# Antibody Fv variants against a tail assembly protein

Target, tail assembly protein: MIITTKDLQPVSYCARGARRWFAEHGLDWSKFVFEGLPEEDILATGDPMAIKLVEEARRRAAEEDK

Starting Fv, numbered sequentially along each chain: VH: DVKLVESGGGLVKLGGSLKLSCAASGFDFREYAMSWVRQTPEKRLELVATIAQFGSFIYHPDTMKGRFTISRDNAKNTLYLQMSSLKSEDTALYYCARLIIDSEDTEDYWGQGTTLTVSS VL: DVVMTQTPLSLPVSLGDPASISCRSSQSVLNFFGEYALHWYLQKPGQSPKLLIYKVSNRASGVPDKFSGSGSGTDFTLKISRVEAEDQGVYFCSQTRHAPITFGGGTKLEIK

Predicted complex (target, then binder):
Amino acid sequence: MIITTKDLQPVSYCARGARRWFAEHGLDWSKFVFEGLPEEDILATGDPMAIKLVEEARRRAAEEDK
Amino acid sequence: DVKLVESGGGLVKLGGSLKLSCAASGFDFREYAMSWVRQTPEKRLELVATIAQFGSFIYHPDTMKGRFTISRDNAKNTLYLQMSSLKSEDTALYYCARLIIDSEDTEDYWGQGTTLTVSS
Amino acid sequence: DVVMTQTPLSLPVSLGDPASISCRSSQSVLNFFGEYALHWYLQKPGQSPKLLIYKVSNRASGVPDKFSGSGSGTDFTLKISRVEAEDQGVYFCSQTRHAPITFGGGTKLEIK
């Protein structure tokens, strides 16, 4: 699943804090902004913030399929 | 406090190669995408390329395809542009820039530029 | 690639008069946060470009309030309420919503 900047709002992550978090974890913030990132890349950080972001995005995608 | 210093410009013959460098300081280089922008003798601004914070995403205009390679070394806070197969239309002032790309940014920064002249 | 079309290309203005510069994008530059990623630069003679207005209407640090930006969709405008000699130079618009980022062709503002 591709995670995009639209997924930050539901978990209340601000863009400034997310960009810093991306830098700390070696993730390309500009790729996320323009194209999104595969959930695998985000989850590979092992960070609880990454898990929350991806799990909420998965939940919302499952709701939309109904 | 933010400083961008380009180097490596000069006079090059048609078909030649040149590598530009940009030394960055005064900010966390890892947080920002970096760009090369050139200004033609007609004063038009053209993106040459942009490279994401860790280099997994690079973009450029279709007109820049295939001849230029942008890279970065985050340990050295340095941005690079390798240029090859140079044409007369590549004559320009080349700027290193930290452009306003994200919504939380309120400033951008440009170096002084380094001149490339391609002679026949 | 998003094409940014600026008009006019040349803008002679009398000292103290208002000026207006148009920028049109070939597609929407609206981002996911509901902001238009459309910016304005001024390049004074012999200098690098400097950010003037970001995200349509926000003045960059140190920019006087005689500069204002407006627009939506694909049509954007920079206005200067009273032109002074120090406002001479080339004005560029740019968009940063779509890769690759692109610039307008420029508008040269001169006191006539």
């Amino acid at each position: 699943m591709i995670i995009t900047t639209k997924d930050l709002q539901p978990v209340s992550y601000c863009a400034r804090g997310a960009r810093r978090w991306f830098a700390e974890h070696g993730l390309d913030w500009s790729k996320f902004v323009f194209e999104g990132l595969p959930e695998e890349d985000i989850l590979a950080t092992g960070d609880p913030m990454a898990i929350k972001l991806v799990e909420e995005a998965r939940r919302r995608a499952a709701e939309e399929d109904k | 406090d933010v400083k961008l210093v380009e180097s490596g410009g000069g006079l090059v013959k048609l078909g030649g190669s040149l590598k530009l460098s940009c030394a960055a300081s005064g900010f966390d280089f890892r947080e920002y995408a970096m760009s090369w922008v050139r200004q033609t003798p007609e004063k038009r601004l053209e993106l040459v390329a942009t490279i994401a914070q860790f280099g997994s995403f690079i973009y450029h205009p279709d007109t820049m395809k295939g001849r230029f390679t942008i890279s970065r070394d985050n340990a050295k806070n340095t941005l690079y542009l390798q240029m090859s197969s140079l044409k007369s239309e590549d004559t320009a002032l080349y700027y290193c820039a930290r452009l306003i790309i994200d919504s939380e940014d309120t400033e951008d920064y440009w170096g002084q530029g380094t001149t490339l002249t391609v002679s026949s | 690639d998003v094409v940014m079309t600026q008009t006019p290309l040349s803008l002679p203005v009398s000292l103290g008069d208002p000026a207006s510069i148009s920028c049109r994008s070939s597609q929407s530059v609206l981002n996911f946060f509901g902001e238009y990623a459309l910016h304005w630069y001024l390049q004074k003679p012999g200098q690098s470009p400097k950010l003037l207005i970001y995200k349509v209407s926000n003045r960059a640090s140190g920019v006087p309030d005689k500069f204002s930006g407006s627009g939506s969709g694909t049509d954007f405008t920079l206005k200067i309420s009273r032109v002074e000699a120090e406002d001479q130079g080339v004005y560029f618009c740019s968009q940063t919503r779509h890769a690759p980022i692109t610039f307008g062709g420029g508008t040269k503002l001169e006191i006539k």

All structures and outcomes here are computed by structure prediction, and none has been tested experimentally.

## 1. VH F57Y/D102W

The starting Fv is the first parent. Its VH F57, in CDR-H2, lies against target S30, K31, F34 and E35, while D102, in CDR-H3, hydrogen-bonds to target W29. With F57Y/D102W, predicted affinity decreases. No reliable binding pose emerges, so neither mutation can be singled out.

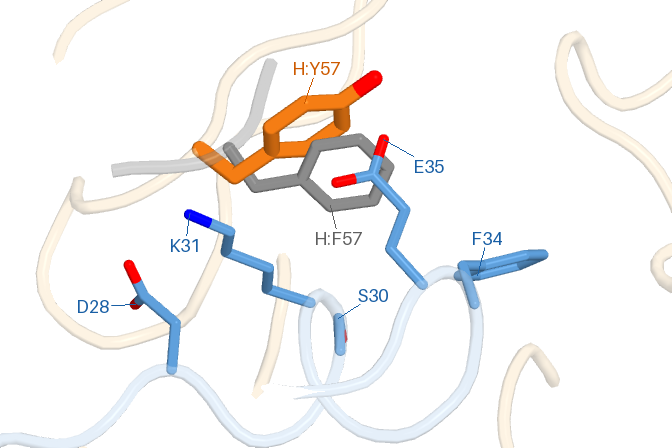
VH F57Y on the parent's pose near target K31, F34 and E35, with the old side chain gray, the new one orange and target residues blue. Each close-up shows one of several predicted models, with close polar atoms joined by dashes; only those that persist from model to model count as bonds in the text.

## 2. VH E104Y, VL A99M

VH E104 touches target A15 and R16 and forms a salt bridge with R19; VL A99 touches target F34. The variant ranks about level with the parent, which stays. Y104 meets target A15, W29 and V33, but M99 finds no steady contact and VH F57 loses most of its own. New aromatic packing may offset the losses.

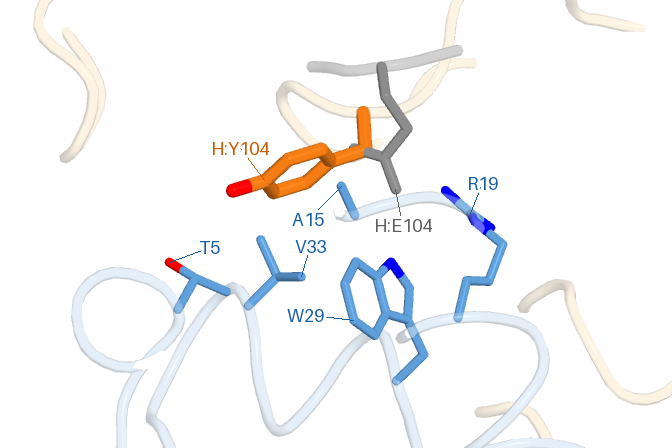
VH E104Y near target A15, W29 and V33, with the parent overlaid on the new pose.

## 3. VH S56E/E104S

VH S56 hydrogen-bonds to target D28 through both backbone and side chain, and E104 pairs with target R19. Predicted affinity decreases sharply, leaving the pose uncertain. Glutamate at 56 plausibly repels D28, while serine at 104 offers neither charge nor much packing surface.

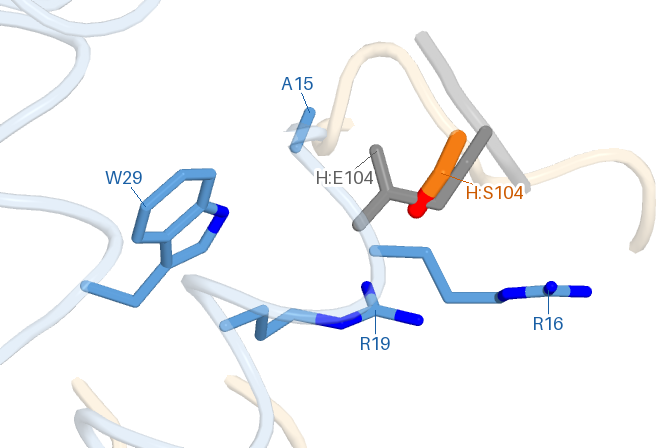
VH E104S on the parent's pose near target A15, R16 and R19.

## 4. VH A33E/F57Y, VL A99S

VH A33, in CDR-H1, only grazes target S30, while VH F57 and VL A99 both contact target F34. This combination ranks far worse. Without a dependable pose, there are no contacts to explain why.

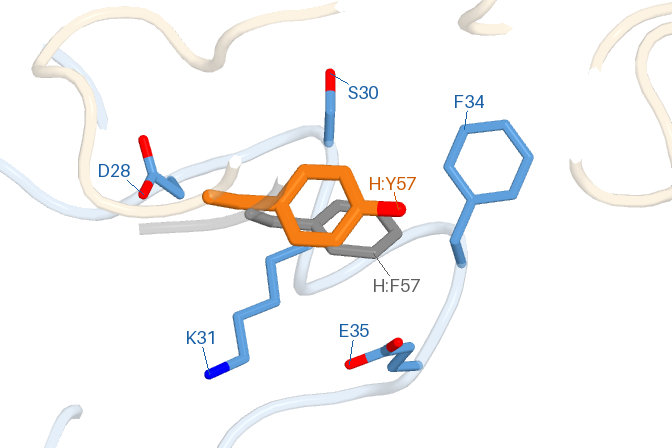
VH F57Y on the parent's pose near target S30, F34 and E35.

## 5. VH D102E, VL F32Y

VH D102 bonds to target W29, and VL F32, in CDR-L1, rests against target K6. A large decrease in predicted affinity follows, and the complex cannot be modelled confidently. Glutamate keeps the charge but may reach too far for the W29 bond.

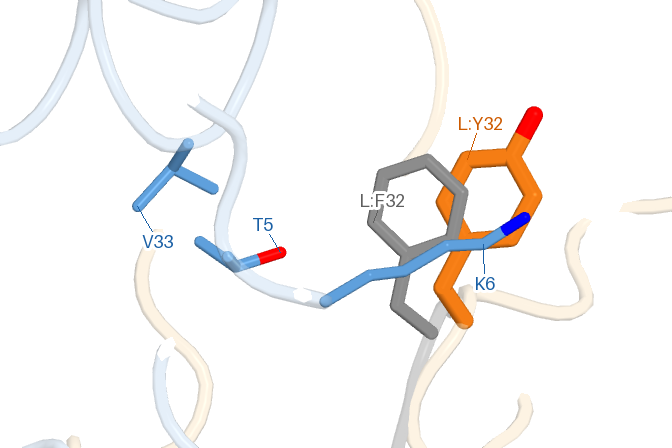
VL F32Y on the parent's pose near target T5, K6 and V33.

## 6. VH S56L, VL T96W/H98Y

VH S56 bonds to target D28; VL T96 and H98, in CDR-L3, just brush target F34. The variant ranks much worse and has no trustworthy pose. Leucine lacks serine's hydrogen-bonding hydroxyl, and the larger VL rings may also crowd their loop.

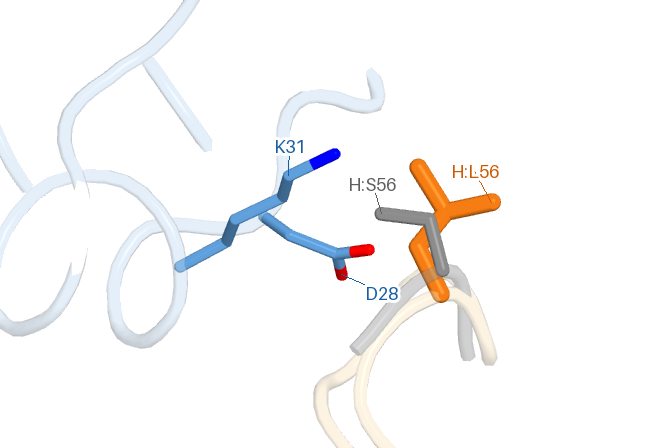
VH S56L on the parent's pose near target D28 and K31.

## 7. VH A33V/F57H

VH A33 sits at the edge of target S30, and F57 covers target S30, K31, F34 and E35. Here predicted affinity decreases steeply, with the placement unresolved. Histidine's smaller, more polar ring may cover this patch poorly, though valine could also contribute.

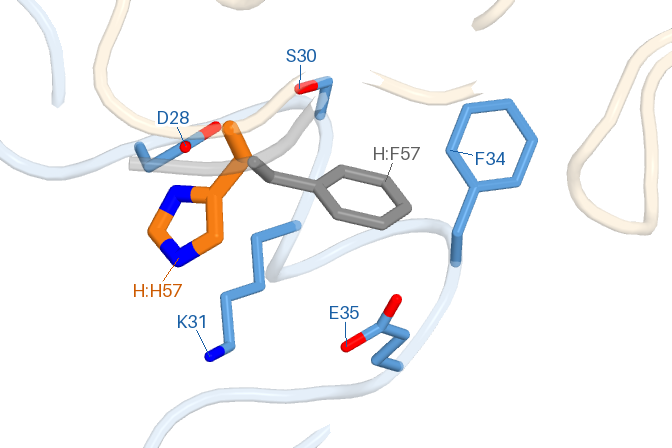
VH F57H near target K31, F34 and E35.

## 8. VH Q53R/F57K/D102Y

VH Q53 hydrogen-bonds to target D28, W29 and S30, F57 lies along target K31 and F34, and D102 bonds to target W29. Together the mutations rank far worse, giving no credible pose. The added positive charges may be unwelcome near target R19 and K31.

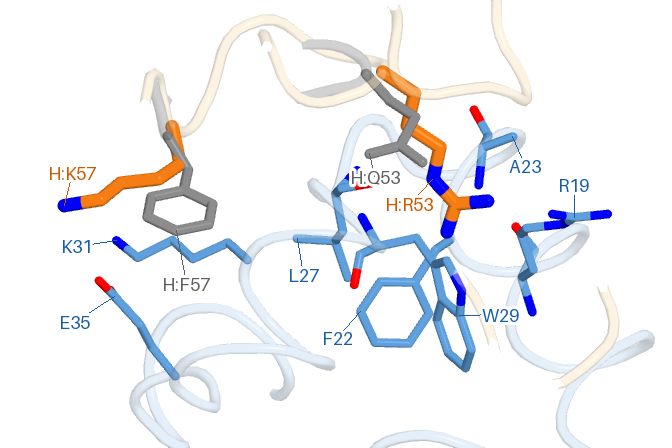
VH Q53R/F57K on the parent's pose near target R19, W29, K31 and E35.

## 9. VH G55R/D102E

The backbone of VH G55 bonds to target D28, and D102 bonds to target W29. Predicted affinity decreases greatly, and the pose is unreliable. D102E recurs from variant 5, casting suspicion on it, but replacing glycine could also strain CDR-H2.

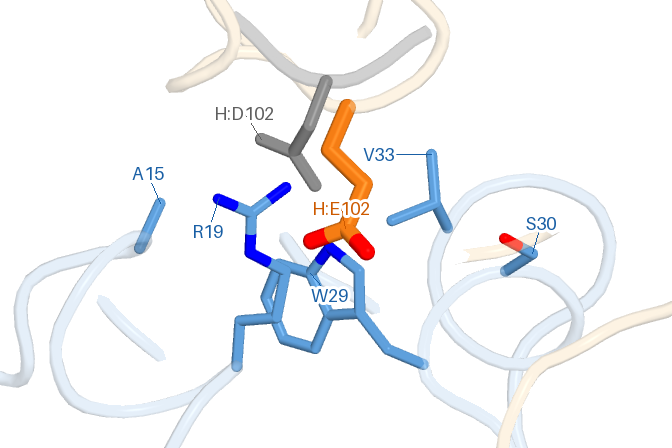
VH D102E on the parent's pose near target R19, W29 and S30.

## 10. VH Y32T/D105Y

Both original residues engage target R19: VH Y32 through packing and a hydrogen bond, D105 through a salt bridge. The variant ranks worse, with no well-defined pose. Removing both a ring and a negative charge probably leaves the arginine poorly held.

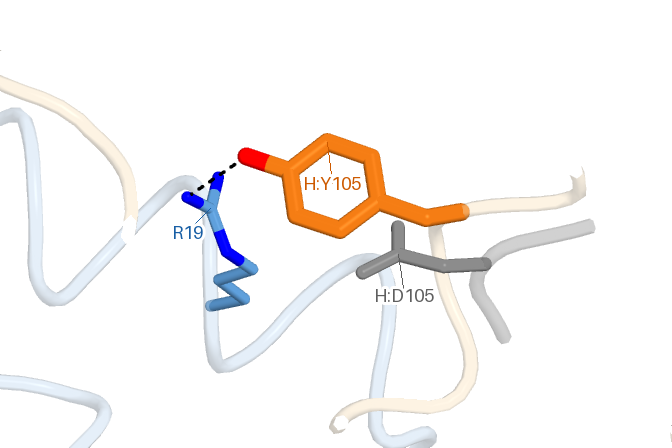
VH D105Y near target R19.

## 11. VH F57Y, VL F32Y

VH F57 contacts target S30, K31, F34 and E35, and VL F32 contacts target K6. Predicted affinity increases, making this the new parent. Both rings keep their contacts, and Y57 adds a hydrogen bond to target E35, the likeliest source of the gain. The decreases in variants 1 and 5 now point toward their D102 mutations.

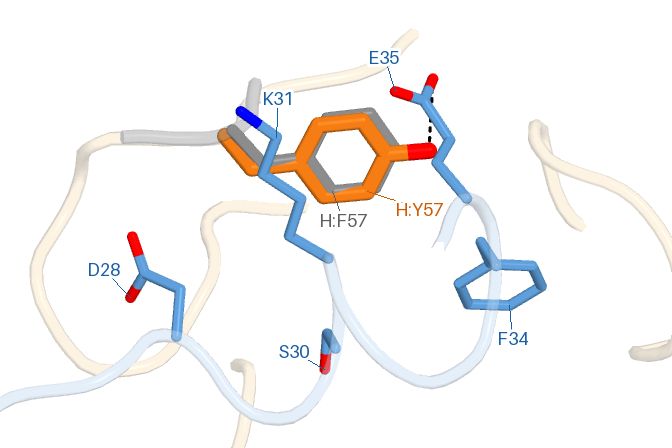
VH F57Y near target K31, F34 and E35.

## 12. VH A33E/T106D

VH A33 scarcely reaches target S30, and T106 makes no lasting target contact. This pair ranks better and is carried forward. E33 lies against S30 and hydrogen-bonds to it, while D106 stays off the target. VH I101 also reaches S30, and a backbone bond to target D28 shifts from VH G55 to Y57.

Glutamate's reach and polarity probably help, although it is not tested alone. Since A33E and F57Y are both tolerated here, VL A99S becomes the suspect in variant 4.

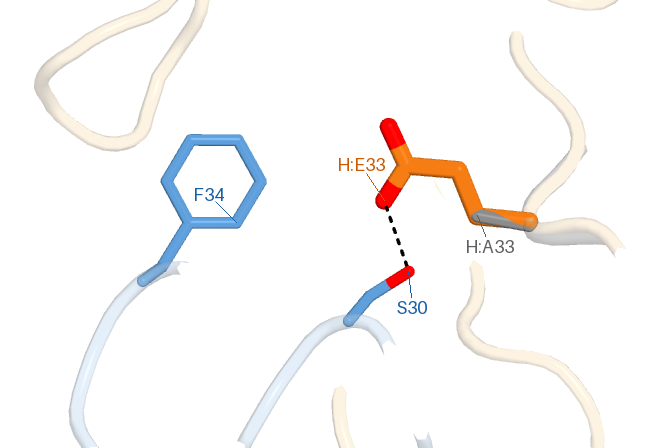
VH A33E near target S30 and F34.

## 13. VH Q53Y/Y57K

VH Q53 hydrogen-bonds to target W29 and S30, while Y57 covers target K31 and F34 and bonds to E35. The result is a large decrease in predicted affinity and an undetermined pose. Tyrosine may be too bulky at 53, and lysine at 57 again trades a flat ring for a charge beside target K31.

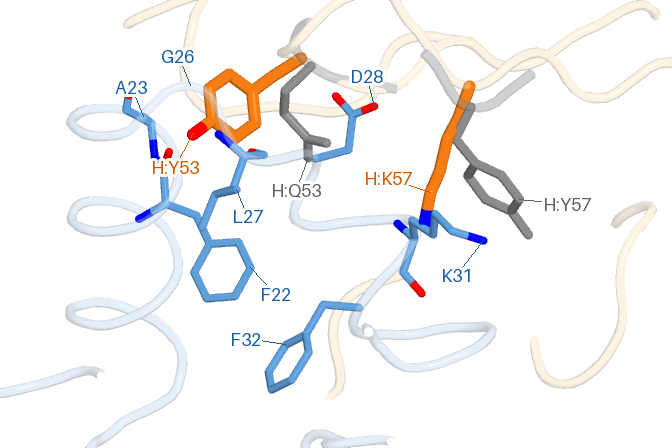
VH Q53Y/Y57K on the parent's pose near target A23, L27, D28 and K31.

## 14. VL Y32R/R97Q

VL Y32 rests on target T4 and K6, and R97 lightly touches target F34. The variant ranks far worse. R32 hydrogen-bonds to target T5 and the V33 backbone, while Q97 has no stable contact. VH Y57 loses target F34 and D28, and VH Q53 loses its bond to target W29. The new bonds apparently cannot compensate for a disturbed CDR-H2.

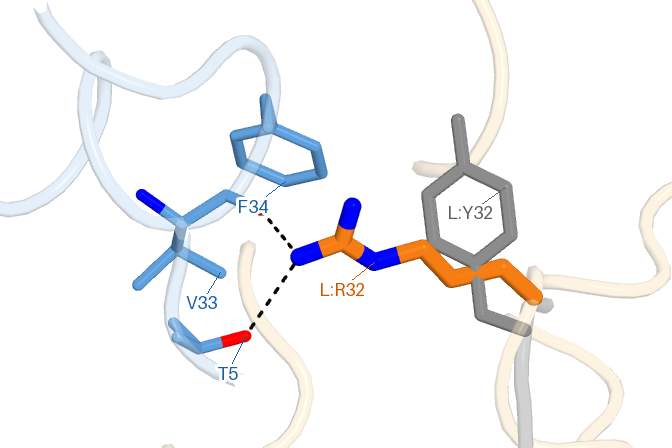
VL Y32R near target T5, V33 and F34, with the parent overlaid on the new pose.

## 15. VH A52S/Q53G, VL H98A

VH A52 touches target D28, Q53 bonds to target W29 and S30, and VL H98 skims target F34. Predicted affinity increases, and the variant becomes the parent. S52 and the G53 backbone both hydrogen-bond to target D28, VH F54 settles against it, and VH E31 gains target R19 and A23. A98 remains peripheral.

Q53's bonds disappear, as do the VH E33 bond to target S30, the VH Y57 bond to target D28 and VL Y32's packing with target K6. Smaller or hydroxyl-bearing residues may let CDR-H2 close around D28, but the mutations' shares cannot be separated.

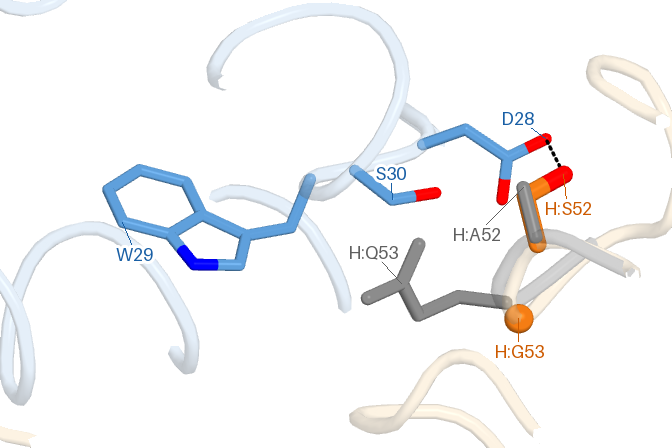
VH A52S/Q53G near target D28, W29 and S30.

## 16. VH E33S/S52A

In this parent, VH E33 touches target S30 and forms a salt bridge with R19, while S52 bonds to target D28. The variant ranks much worse and lacks a convincing pose. Serine cannot make that salt bridge, nor alanine that side-chain hydrogen bond, suggesting that at least one matters.

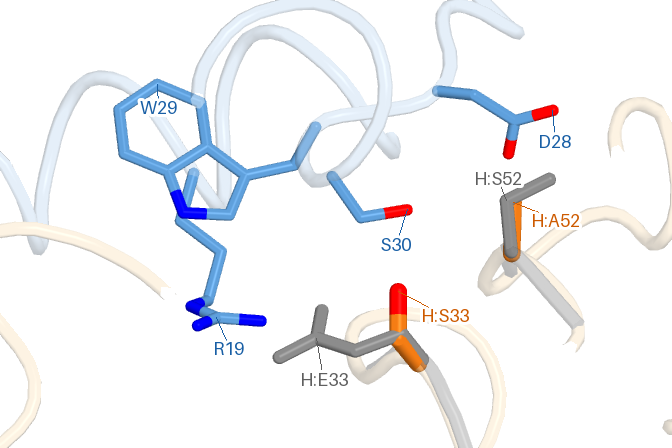
VH E33S/S52A on the parent's pose near target R19, D28 and S30.

## The final design and what the target favors

Variant 15 is the best overall, carrying VH A33E/A52S/Q53G/F57Y/T106D and VL F32Y/H98A. It ranks far better than the start, with a confidently predicted interface.

Final sequence: VH: DVKLVESGGGLVKLGGSLKLSCAASGFDFREYEMSWVRQTPEKRLELVATISGFGSYIYHPDTMKGRFTISRDNAKNTLYLQMSSLKSEDTALYYCARLIIDSEDDEDYWGQGTTLTVSS VL: DVVMTQTPLSLPVSLGDPASISCRSSQSVLNYFGEYALHWYLQKPGQSPKLLIYKVSNRASGVPDKFSGSGSGTDFTLKISRVEAEDQGVYFCSQTRAAPITFGGGTKLEIK

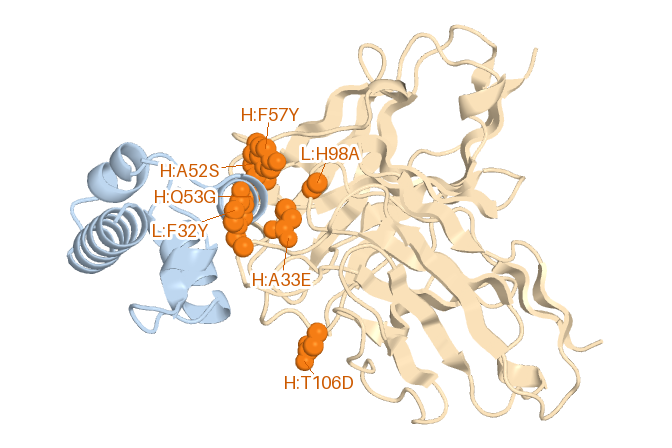
The final complex, with the target pale blue, the binder pale orange and side chains that differ from the start as orange spheres.

The predictions favor acidic side chains facing the target's arginines: VH E33, D102 and D105 pair with R19, and VH E104 with R16. Position 104 seems flexible, since a variant with tyrosine there ranks level. Aspartate appears preferred at VH 102, where it also bonds to target W29.

Around target D28, they favor a compact CDR-H2 rich in hydrogen-bond donors, with serines at VH 52 and 56, glycine at 53 and F54 covering the neighboring target A23, G26 and L27.

Elsewhere, rings and hydrophobic residues are favored. VH Y57, Y59 and I101 surround target F34, with Y57 also bonding to target E35, while VL Y32 and F33 cover target T4 to K6.

The modelled results argue against long or bulky residues at VH 53, 55 and 56, replacing VH D102, stripping R19 of its partners, and exchanging the rings at VH 57 or VL 32 for positive charges. Because every variant combines mutations, these preferences remain inferences.